# Minibinder variants against the Aquifex aeolicus esterase aq_1494

The target was the putative esterase aq_1494 from Aquifex aeolicus.

Target sequence: MPFIYRRRVQFYETDAQGIVHHSNYFRYFEEARGEFLRSKGFPYSKMRDMGLEVVLLNAYCEYKKPLFYDDVFEVHLNLEELSRFTFTFSYIVFKEDIAVAKANTKHCMVKNGKIVSIPKEVLEVLKD

Starting binder: SEELDARIAKDAKDAVQADSGELILDVFRKYRGDENKVIAALLEALQEKVDDFLAENGEGEDEDEFDERLLERLNDLIAQYNAEVAVANGN

Here is the predicted structure of the unmutated complex.
């Protein structure tokens, strides 16, 4: 039941050999998170309107195979862990049937500069 | 590193289990520069306290108040640490 974000590598994301720079993978993960939340009716803009921010506490990525300019790939996003205070997404990047990268990001929520528990509305969206 | 992450997790858990604000501040001081890792570890340790509370008391209205008290204390300690860092840097 992953959320699937499909994308094409753009020229500006690649180095002289046409290989995606590793830093751009986290941009792909951020895009996937944004589209996941939008698909659930709870985009980042709605969170901002409520005074909530999603804060990245840590991130990890394992790079298995390169992506090249003009490759089409999929980010398969799953909720790995959910607590009252933190949530963790996992990501597998596929080029066709081949896993080219695996990652996770851990988050908490902040309101008015202070860490808050995850609101029940958000918990319901994340669980679904 | 995995070794660093494990040390932070252990120290955070010990500090939260001891229910000591000064020990929590000591974890921040020991791992200055890795504050987000410290926060993540402290939140995981706080989740364990919530799990213990729920095991003793069941789910209900009291769990929201318990969460709020834990986070209020953590946020106060983060503010204390940030002020301490600001003084050390001459701010």
């Amino acid at each position: 039941m992953p959320f699937i974000y499909r994308r094409r590598v753009q020229f500006y994301e690649t180095d002289a050999q046409g290989i995606v720079h590793h830093s751009n993978y986290f941009r792909y993960f951020e895009e996937a998170r944004g589209e996941f939340l939008r698909s659930k009716g709870f985009p980042y803009s709605k969170m901002r309107d409520m005074g909530l921010e999603v804060v990245l506490l840590n991130a990890y990525c394992e790079y298995k195979k390169p992506l090249f300019y003009d490759d089409v790939f999929e980010v398969h996003l799953n909720l790995e862990e959910l607590s009252r205070f933190t949530f963790t997404f996992s990501y597998i990047v596929f080029k066709e049937d081949i896993a080219v990268a695996k990652a996770n990001t851990k988050h908490c929520m902040v309101k008015n500069g202070k860490i808050v528990s995850i609101p029940k509305e958000v918990l319901e969206v994340l669980k679904d | 590193s995995e070794e660093l992450d494990a040390r932070i997790a252990k120290d955070a858990k010990d500090a939260v289990q001891a229910d000591s604000g000064e020990l929590i501040l000591d974890v921040f001081r020991k791992y200055r520069g890795d504050e987000n890792k410290v926060i993540a570890a402290l939140l995981e340790a706080l989740q364990e306290k919530v799990d213990d509370f729920l095991a003793e008391n069941g789910e209900g209205e009291d769990e929201d108040e318990f969460d709020e008290r834990l986070l209020e204390r953590l946020n106060d300690l983060i503010a204390q640490y940030n002020a301490e860092v600001a003084v050390a840097n001459g701010n």

All structures and binding effects described here were computed, and none was measured.

## Binder helix 3 and the target's L57 strand

The first variant combined I39→W and L43→N in binder helix 3. I39 had rested on target L57, and L43 had nestled among target F85, T86 and I115. With these edits, the predicted verdict was a large impairment of binding. No reliable bound arrangement emerged, so I can only infer that a polar amide suited the greasy patch poorly, that tryptophan was too bulky, or both.

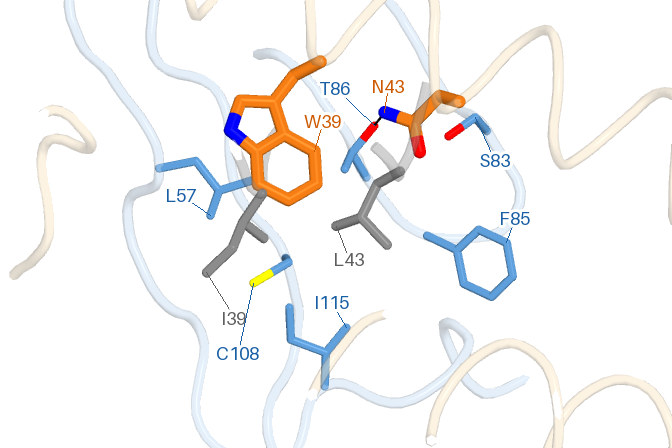
Binder edits L43→N and I39→W near target L57, F85, T86 and I115, with old side chains gray, new ones orange and target residues blue. These views use one predicted model apiece and draw its polar contacts as dashes; a bond that most other predictions lack is treated as absent in the text.

Next came N36→I, E44→D and A45→L, again on the starting design. N36 had leaned on target L57, E44 had formed a salt bridge with target K106, and A45 had no lasting partner. Swapped in together, the edits boosted predicted binding, and this variant became the current lead. I36 and D44 kept the same partners, L45 stayed off the target, and binder I39 loosened against target L57. These contacts did not explain the gain.

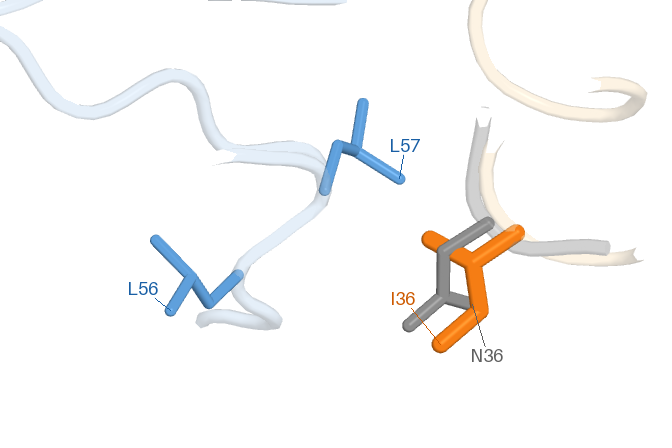
Binder edit N36→I beside target L56 and L57.

## Binder helices 3 and 4 across the target's loops and strands

I36→W, L43→I and D67→E followed. I36 had touched target L57, L43 had met target F85, T86, C108 and I115, and D67 in helix 4 had paired with target R84 while touching F85. My reading of the prediction was that the trio weakened binding. W36 added target V55 and E67 a hydrogen bond to target S117, but I43 lost target T86. Isoleucine branches closer to the backbone than leucine and may have fitted less well, though its effect was not isolated.

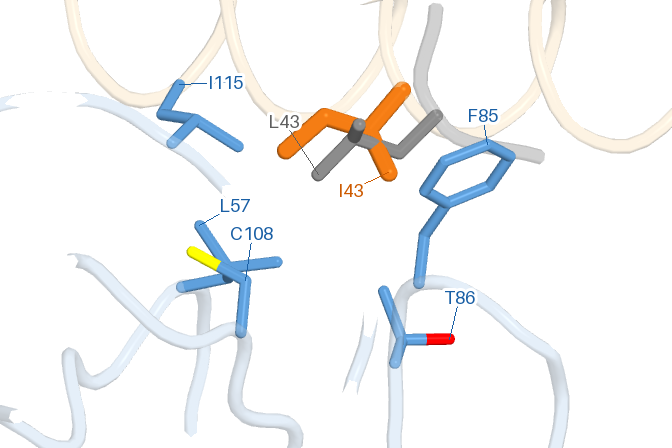
Binder edit L43→I among target F85, T86, C108 and I115.

Helix 4 then took D67→Q, N75→M and I78→A. D67 had bridged to target R84, N75 had lain against target K114 and hydrogen-bonded to the I115 backbone, and I78 had grazed target I115. What this did to predicted binding, relative to the current lead, was essentially nothing, and it was not kept. Q67 hydrogen-bonded to target R84 and S117, while M75 kept its neighbours without the backbone bond. Gains and losses may have cancelled.

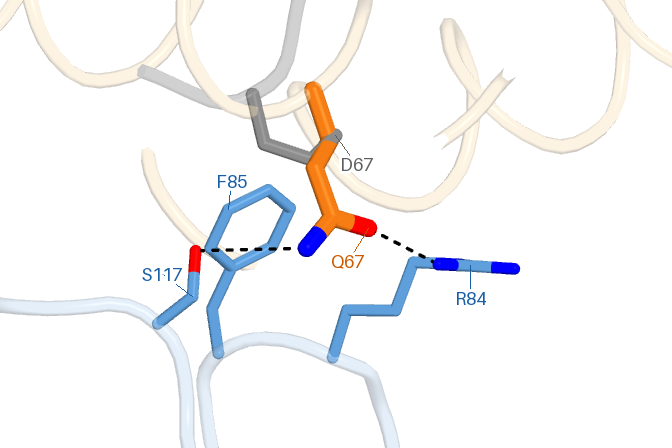
Binder edit D67→Q with target R84, F85 and S117.

Another variant carried I39→Y, A40→N and N75→D. I39 had brushed target L57 and I115, A40 had sat against target L57, and N75 had bonded to the target's I115 backbone. Once these were introduced, the computed verdict was severe impairment, with no trustworthy placement of the binder. Larger residues may have crowded target L57, and aspartate lacks asparagine's side-chain hydrogen-bond donor.

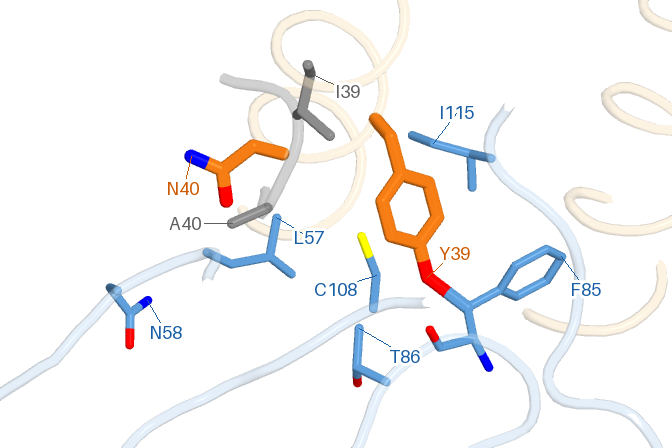
Binder edits I39→Y and A40→N near target L57, N58 and I115.

D44→Y, L54→Q and D67→E altered, respectively, the partner of target K106, a residue skimming target R84, and a salt bridge to that same arginine. Placed in the current lead, they impaired modelled binding. Y44 and Q54 made no stable contacts, and binder E63 lost its bridge to target R84, although E67 kept its own and reached target S117. Lost charge pairing was a plausible cause.

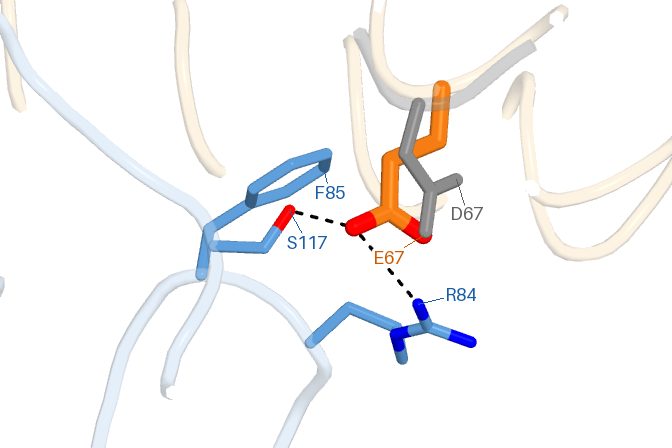
Binder edit D67→E with target R84, F85 and S117.

S20→N, D44→E and D76→E came next. Of the old residues, only D44 had engaged the target, at K106. My take from the prediction was that binding stayed about the same, so the current lead stood. E44 preserved the salt bridge and the other two remained off the interface, suggesting that either acid could serve at position 44.

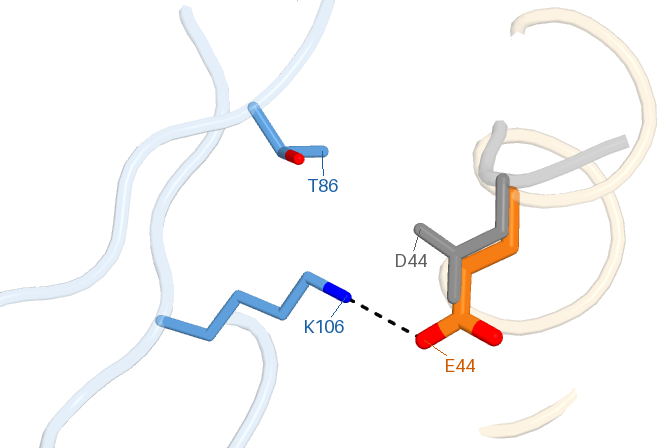
Binder edit D44→E beside target T86 and K106.

## The target strand from L56 to N58

Helix 3 then received I36→N, A40→G and L54→I. I36 and A40 had both pressed on target L57, while L54 had just reached target R84. What this variant did to predicted binding was improve it, making it the current lead. The restored N36 hydrogen-bonded to the target's L56 backbone, G40 only skimmed the surface, and I54 had no regular partner. Binder D5 and K37 gained hydrogen bonds to target N58. Removing the methyl group at 40 perhaps let these polar groups settle against the strand.

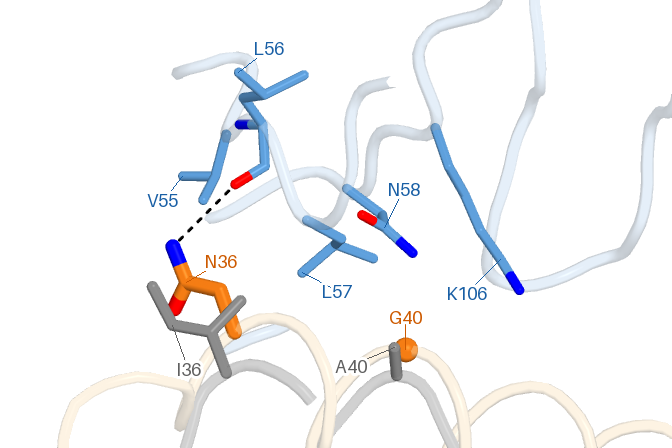
Binder edits I36→N and A40→G along target L56, L57, N58 and K106.

D5→E, D19→E and N36→I were tried on that background. D5 in helix 1 had bonded to target N58, N36 had bonded to the target's L56 backbone, and loop residue D19 had been free. With these in place, the predicted verdict was impairment. I36 still touched target L57 but lost the backbone bond, E5 hardly reached target N58, and binder K37 let go of it. Isoleucine had been acceptable in an earlier lead, so any cost here probably depended on the newer polar network.

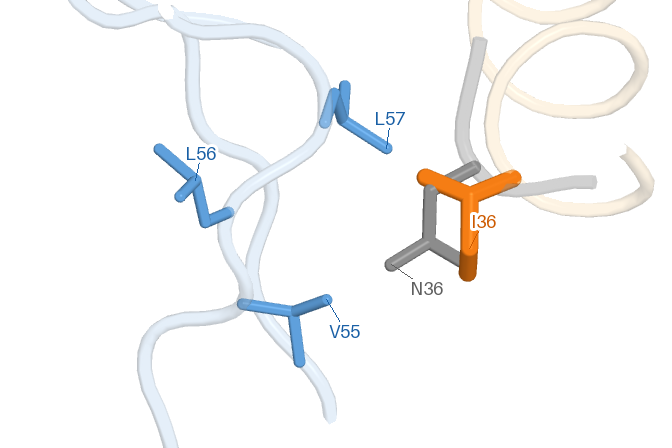
Binder edit N36→I beside target V55, L56 and L57.

## The target loops around R84 and I115

D44→E was then paired with L71→W. D44 had bridged to target K106, and L71 in helix 4 had lain across target F85, V116 and S117. Swapped into the current lead, the pair sharply impaired computed binding. W71 lost target S117, and bridges from binder E63 and D64 to target R84 and K120 disappeared. E44 kept its bridge but approached the like-charged target E81. Since D44→E had been tolerated before, I suspected mainly the bulky tryptophan.

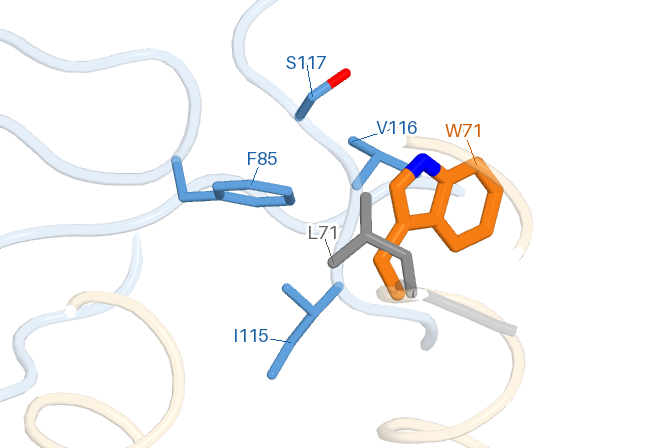
Binder edit L71→W against target F85, I115, V116 and S117.

The next set was D14→A, K37→L and E63→A. D14 had no target partner, K37 had hydrogen-bonded to target N58 and, backbone to backbone, to L57, and E63 had paired with target R84. My guess from the modelling was that binding was essentially unchanged, and the edits were dropped. L37 still lay against target N58, and binder E59 picked up a bridge to target R84, possibly standing in for the missing acid.

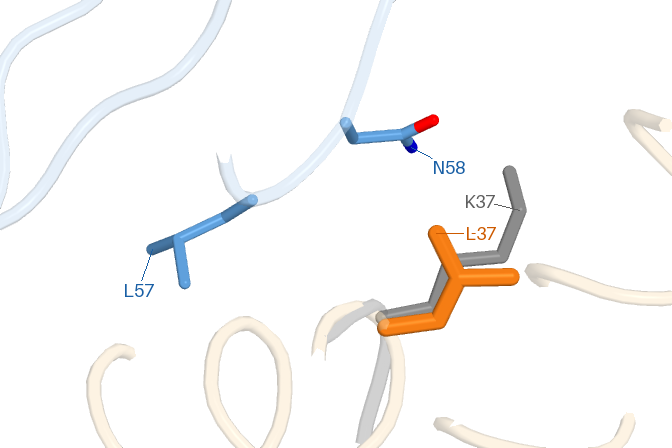
Binder edit K37→L beside target L57 and N58.

Q47→W, N75→V and I78→M came together. Q47 in helix 3 had touched target S83 and bonded to the R84 backbone, N75 had bonded to the target's I115 backbone, and I78 had grazed that residue. What the variant did to predicted binding was reduce it drastically, leaving no dependable model of the complex. Replacing both backbone-binding amides with hydrophobic residues may have removed the anchors that aligned the helices.

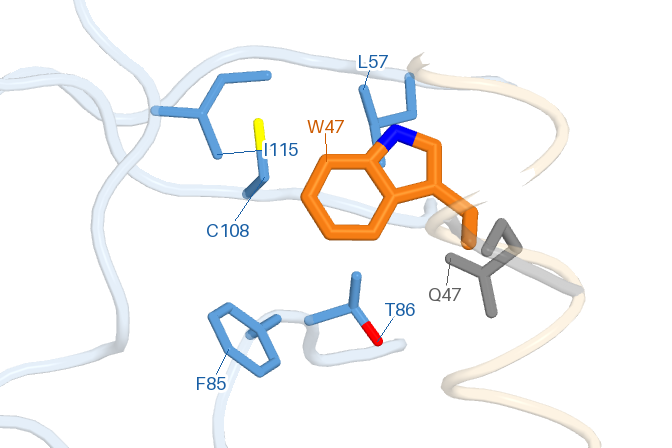
Binder edit Q47→W, with the old binder laid onto the new pose and target L57, F85, T86, C108 and I115 drawn.

D44→E, Q47→E and V87→E followed. D44 had paired with target K106, Q47 had held the target's R84 backbone, and V87 had been outside the interface. With the glutamates introduced, the computed verdict was weaker binding. E44 kept its bridge and E87 stayed unengaged. E47 traded the backbone bond for a salt bridge to target R84, while binder E63 and D64 lost theirs. The new acid probably competed for an arginine that was already well served.

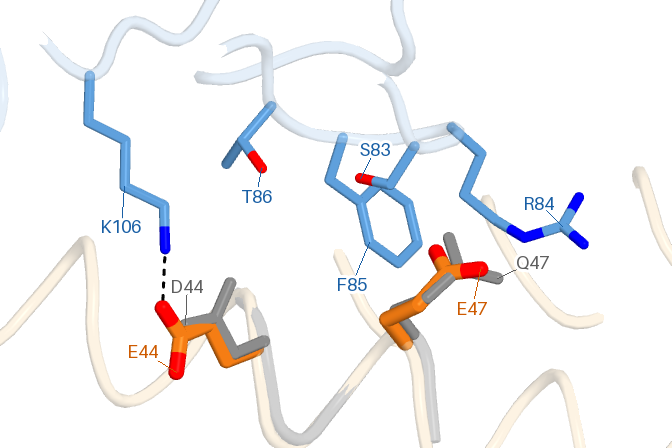
Binder edits Q47→E and D44→E near target S83, R84 and K106.

I39→M and N75→Y changed a neighbour of target L57 and the amide bonded to the target's I115 backbone. Put into the current lead, they greatly impaired predicted binding. M39 touched target L57 and I115, but Y75 retained only target K114. Methionine at 75 had also lost the backbone bond, in a variant that held level, so the ring's bulk, its lost contact with target I115, or the edit at 39 likely contributed.

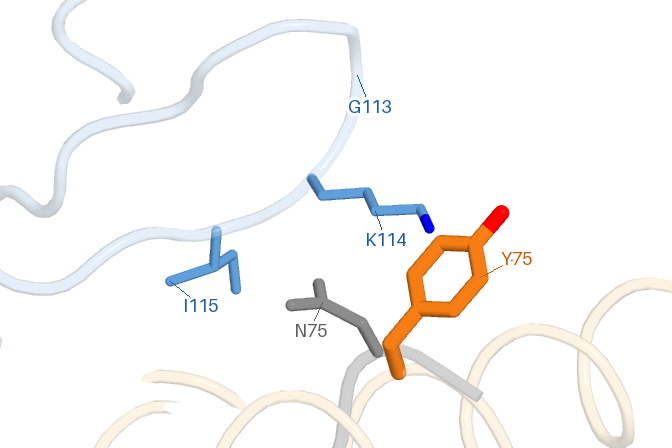
Binder edit N75→Y beside target G113, K114 and I115.

Then came E2→P, N36→I and D67→A. E2 had no settled contact, N36 had bonded to the target's L56 backbone, and D67 had bridged to target R84 and touched F85. I read the prediction as leaving binding about level, and the current lead stayed. I36 lost the backbone bond, and the hydrogen bonds to target N58 vanished again. A67 still touched target R84, while binder E68 and L71 gained target S117 and I115, respectively. A better seat for helix 4 may have offset the losses along the strand.

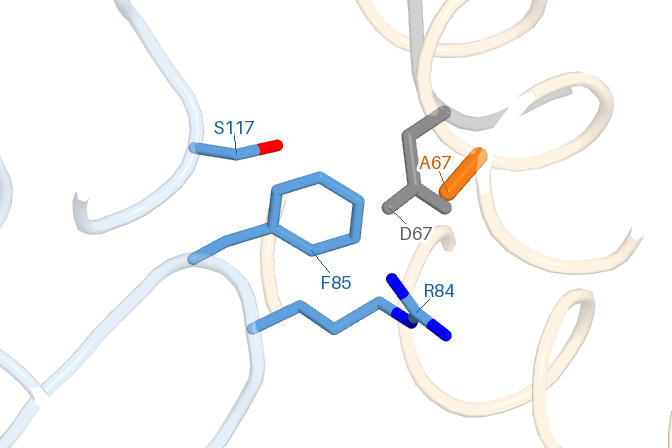
Binder edit D67→A with target R84, F85 and S117.

K37→L and D67→A were next combined, replacing a hydrogen-bond partner of target N58 and a salt-bridge partner of target R84. What this did to modelled binding was improve it slightly, and the variant became the current lead. L37 and A67 stayed against those residues without the polar bonds. Binder E68 again bonded to target S117, and binder L71 reached target I115. Helix 4 may have gained the same benefit, this time with N36 intact, but neither edit was tested alone.

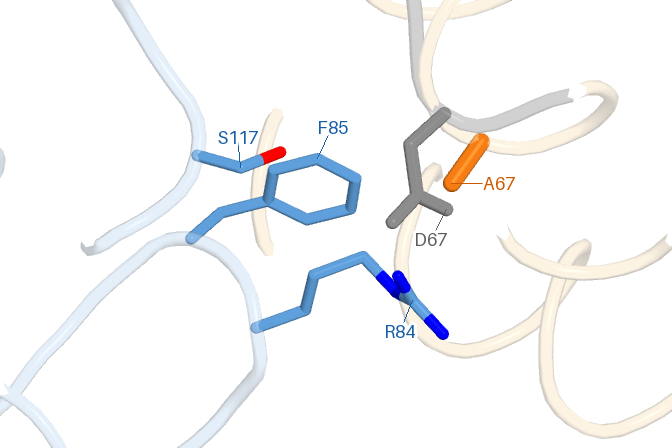
Binder edit D67→A near target R84, F85 and S117.

## Binder helix 3 against target F85

L43→I, L46→I and E63→W went into that design. L43 had contacted target F85, T86, C108 and I115, L46 had rested on target F85, and E63 had bridged to target R84. With these edits, the predicted verdict was a large loss of binding. I43 again lost target T86, I46 kept its contact, and W63 lay against the arginine without pairing its charge. Binder Q47 also lost its backbone bond to target R84, hinting that helix 3 sat differently.

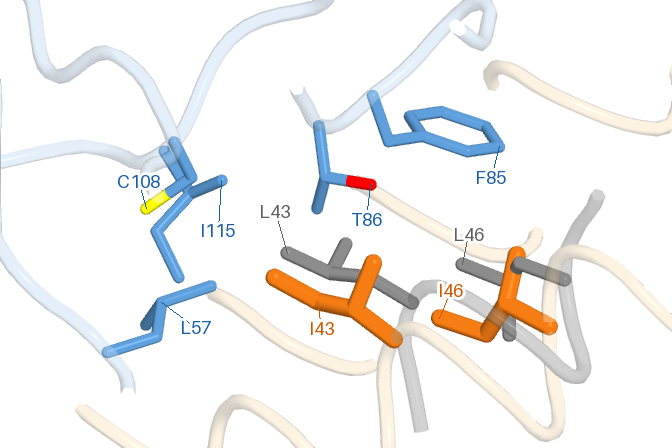
Binder edits L43→I and L46→I around target F85, T86, C108 and I115.

I24→V accompanied L46→I in another variant. I24 in helix 2 had been clear of the target, and L46 had touched target F85. Swapped into the current lead, the pair did not appreciably alter predicted binding and was not kept. I46 held its contact, although binder V50 lost target F85 and binder E63 lost its bridge. This suggested that the preceding drop owed more to L43→I, E63→W or the combination.

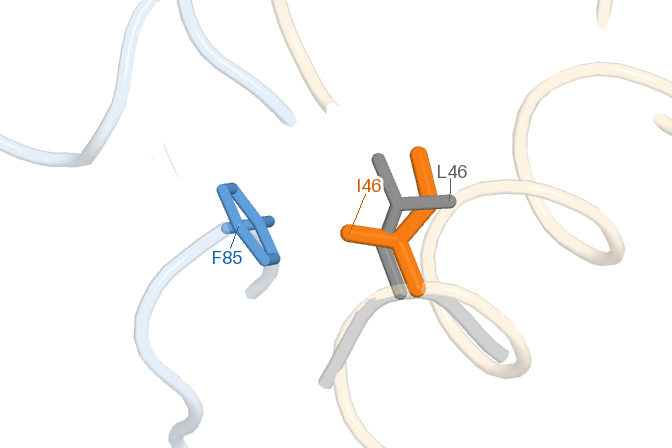
Binder edit L46→I against target F85.

## The whole interface

The best design overall was the one completed by K37→L and D67→A, which also carried A40→G, E44→D, A45→L and L54→I. Its predicted binding ranked far above the start's, and its interface was modelled with confidence.

Final binder: SEELDARIAKDAKDAVQADSGELILDVFRKYRGDENLVIGALLDLLQEKVDDFIAENGEGEDEDEFAERLLERLNDLIAQYNAEVAVANGN

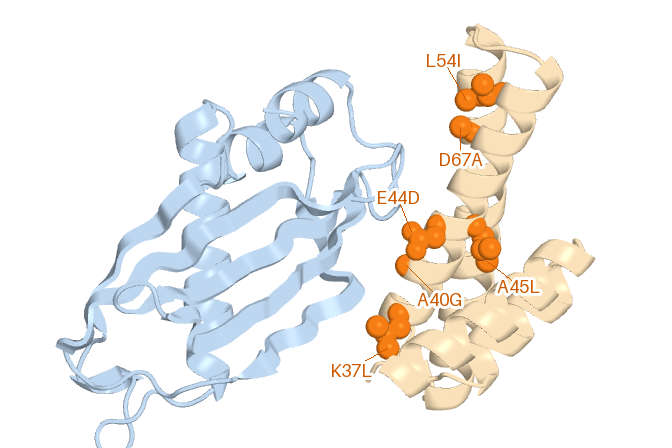
The final complex, with the target pale blue, the binder pale orange and side chains that differ from the start as orange spheres.

Although edits always came in groups, the predictions favored an aliphatic core: binder L43, L46, V50 and L71 around target F85, and binder I39 against target L57 and I115. Leucine was preferred at 43, while 46 also accepted isoleucine. Around that core, they favored neutral amides at binder N36, Q47 and N75, bonding to the target backbone at L56, R84 and I115.

They also favored a tiny residue at binder position 40, an acid at 44 for target K106, and some helix 4 acids near target R84, though alanine served at 67. The things to avoid, by these predictions, were large aromatics at binder positions 39, 47, 71 and 75, a polar or beta-branched residue at 43, and a charge in place of the amide at 47 or 75.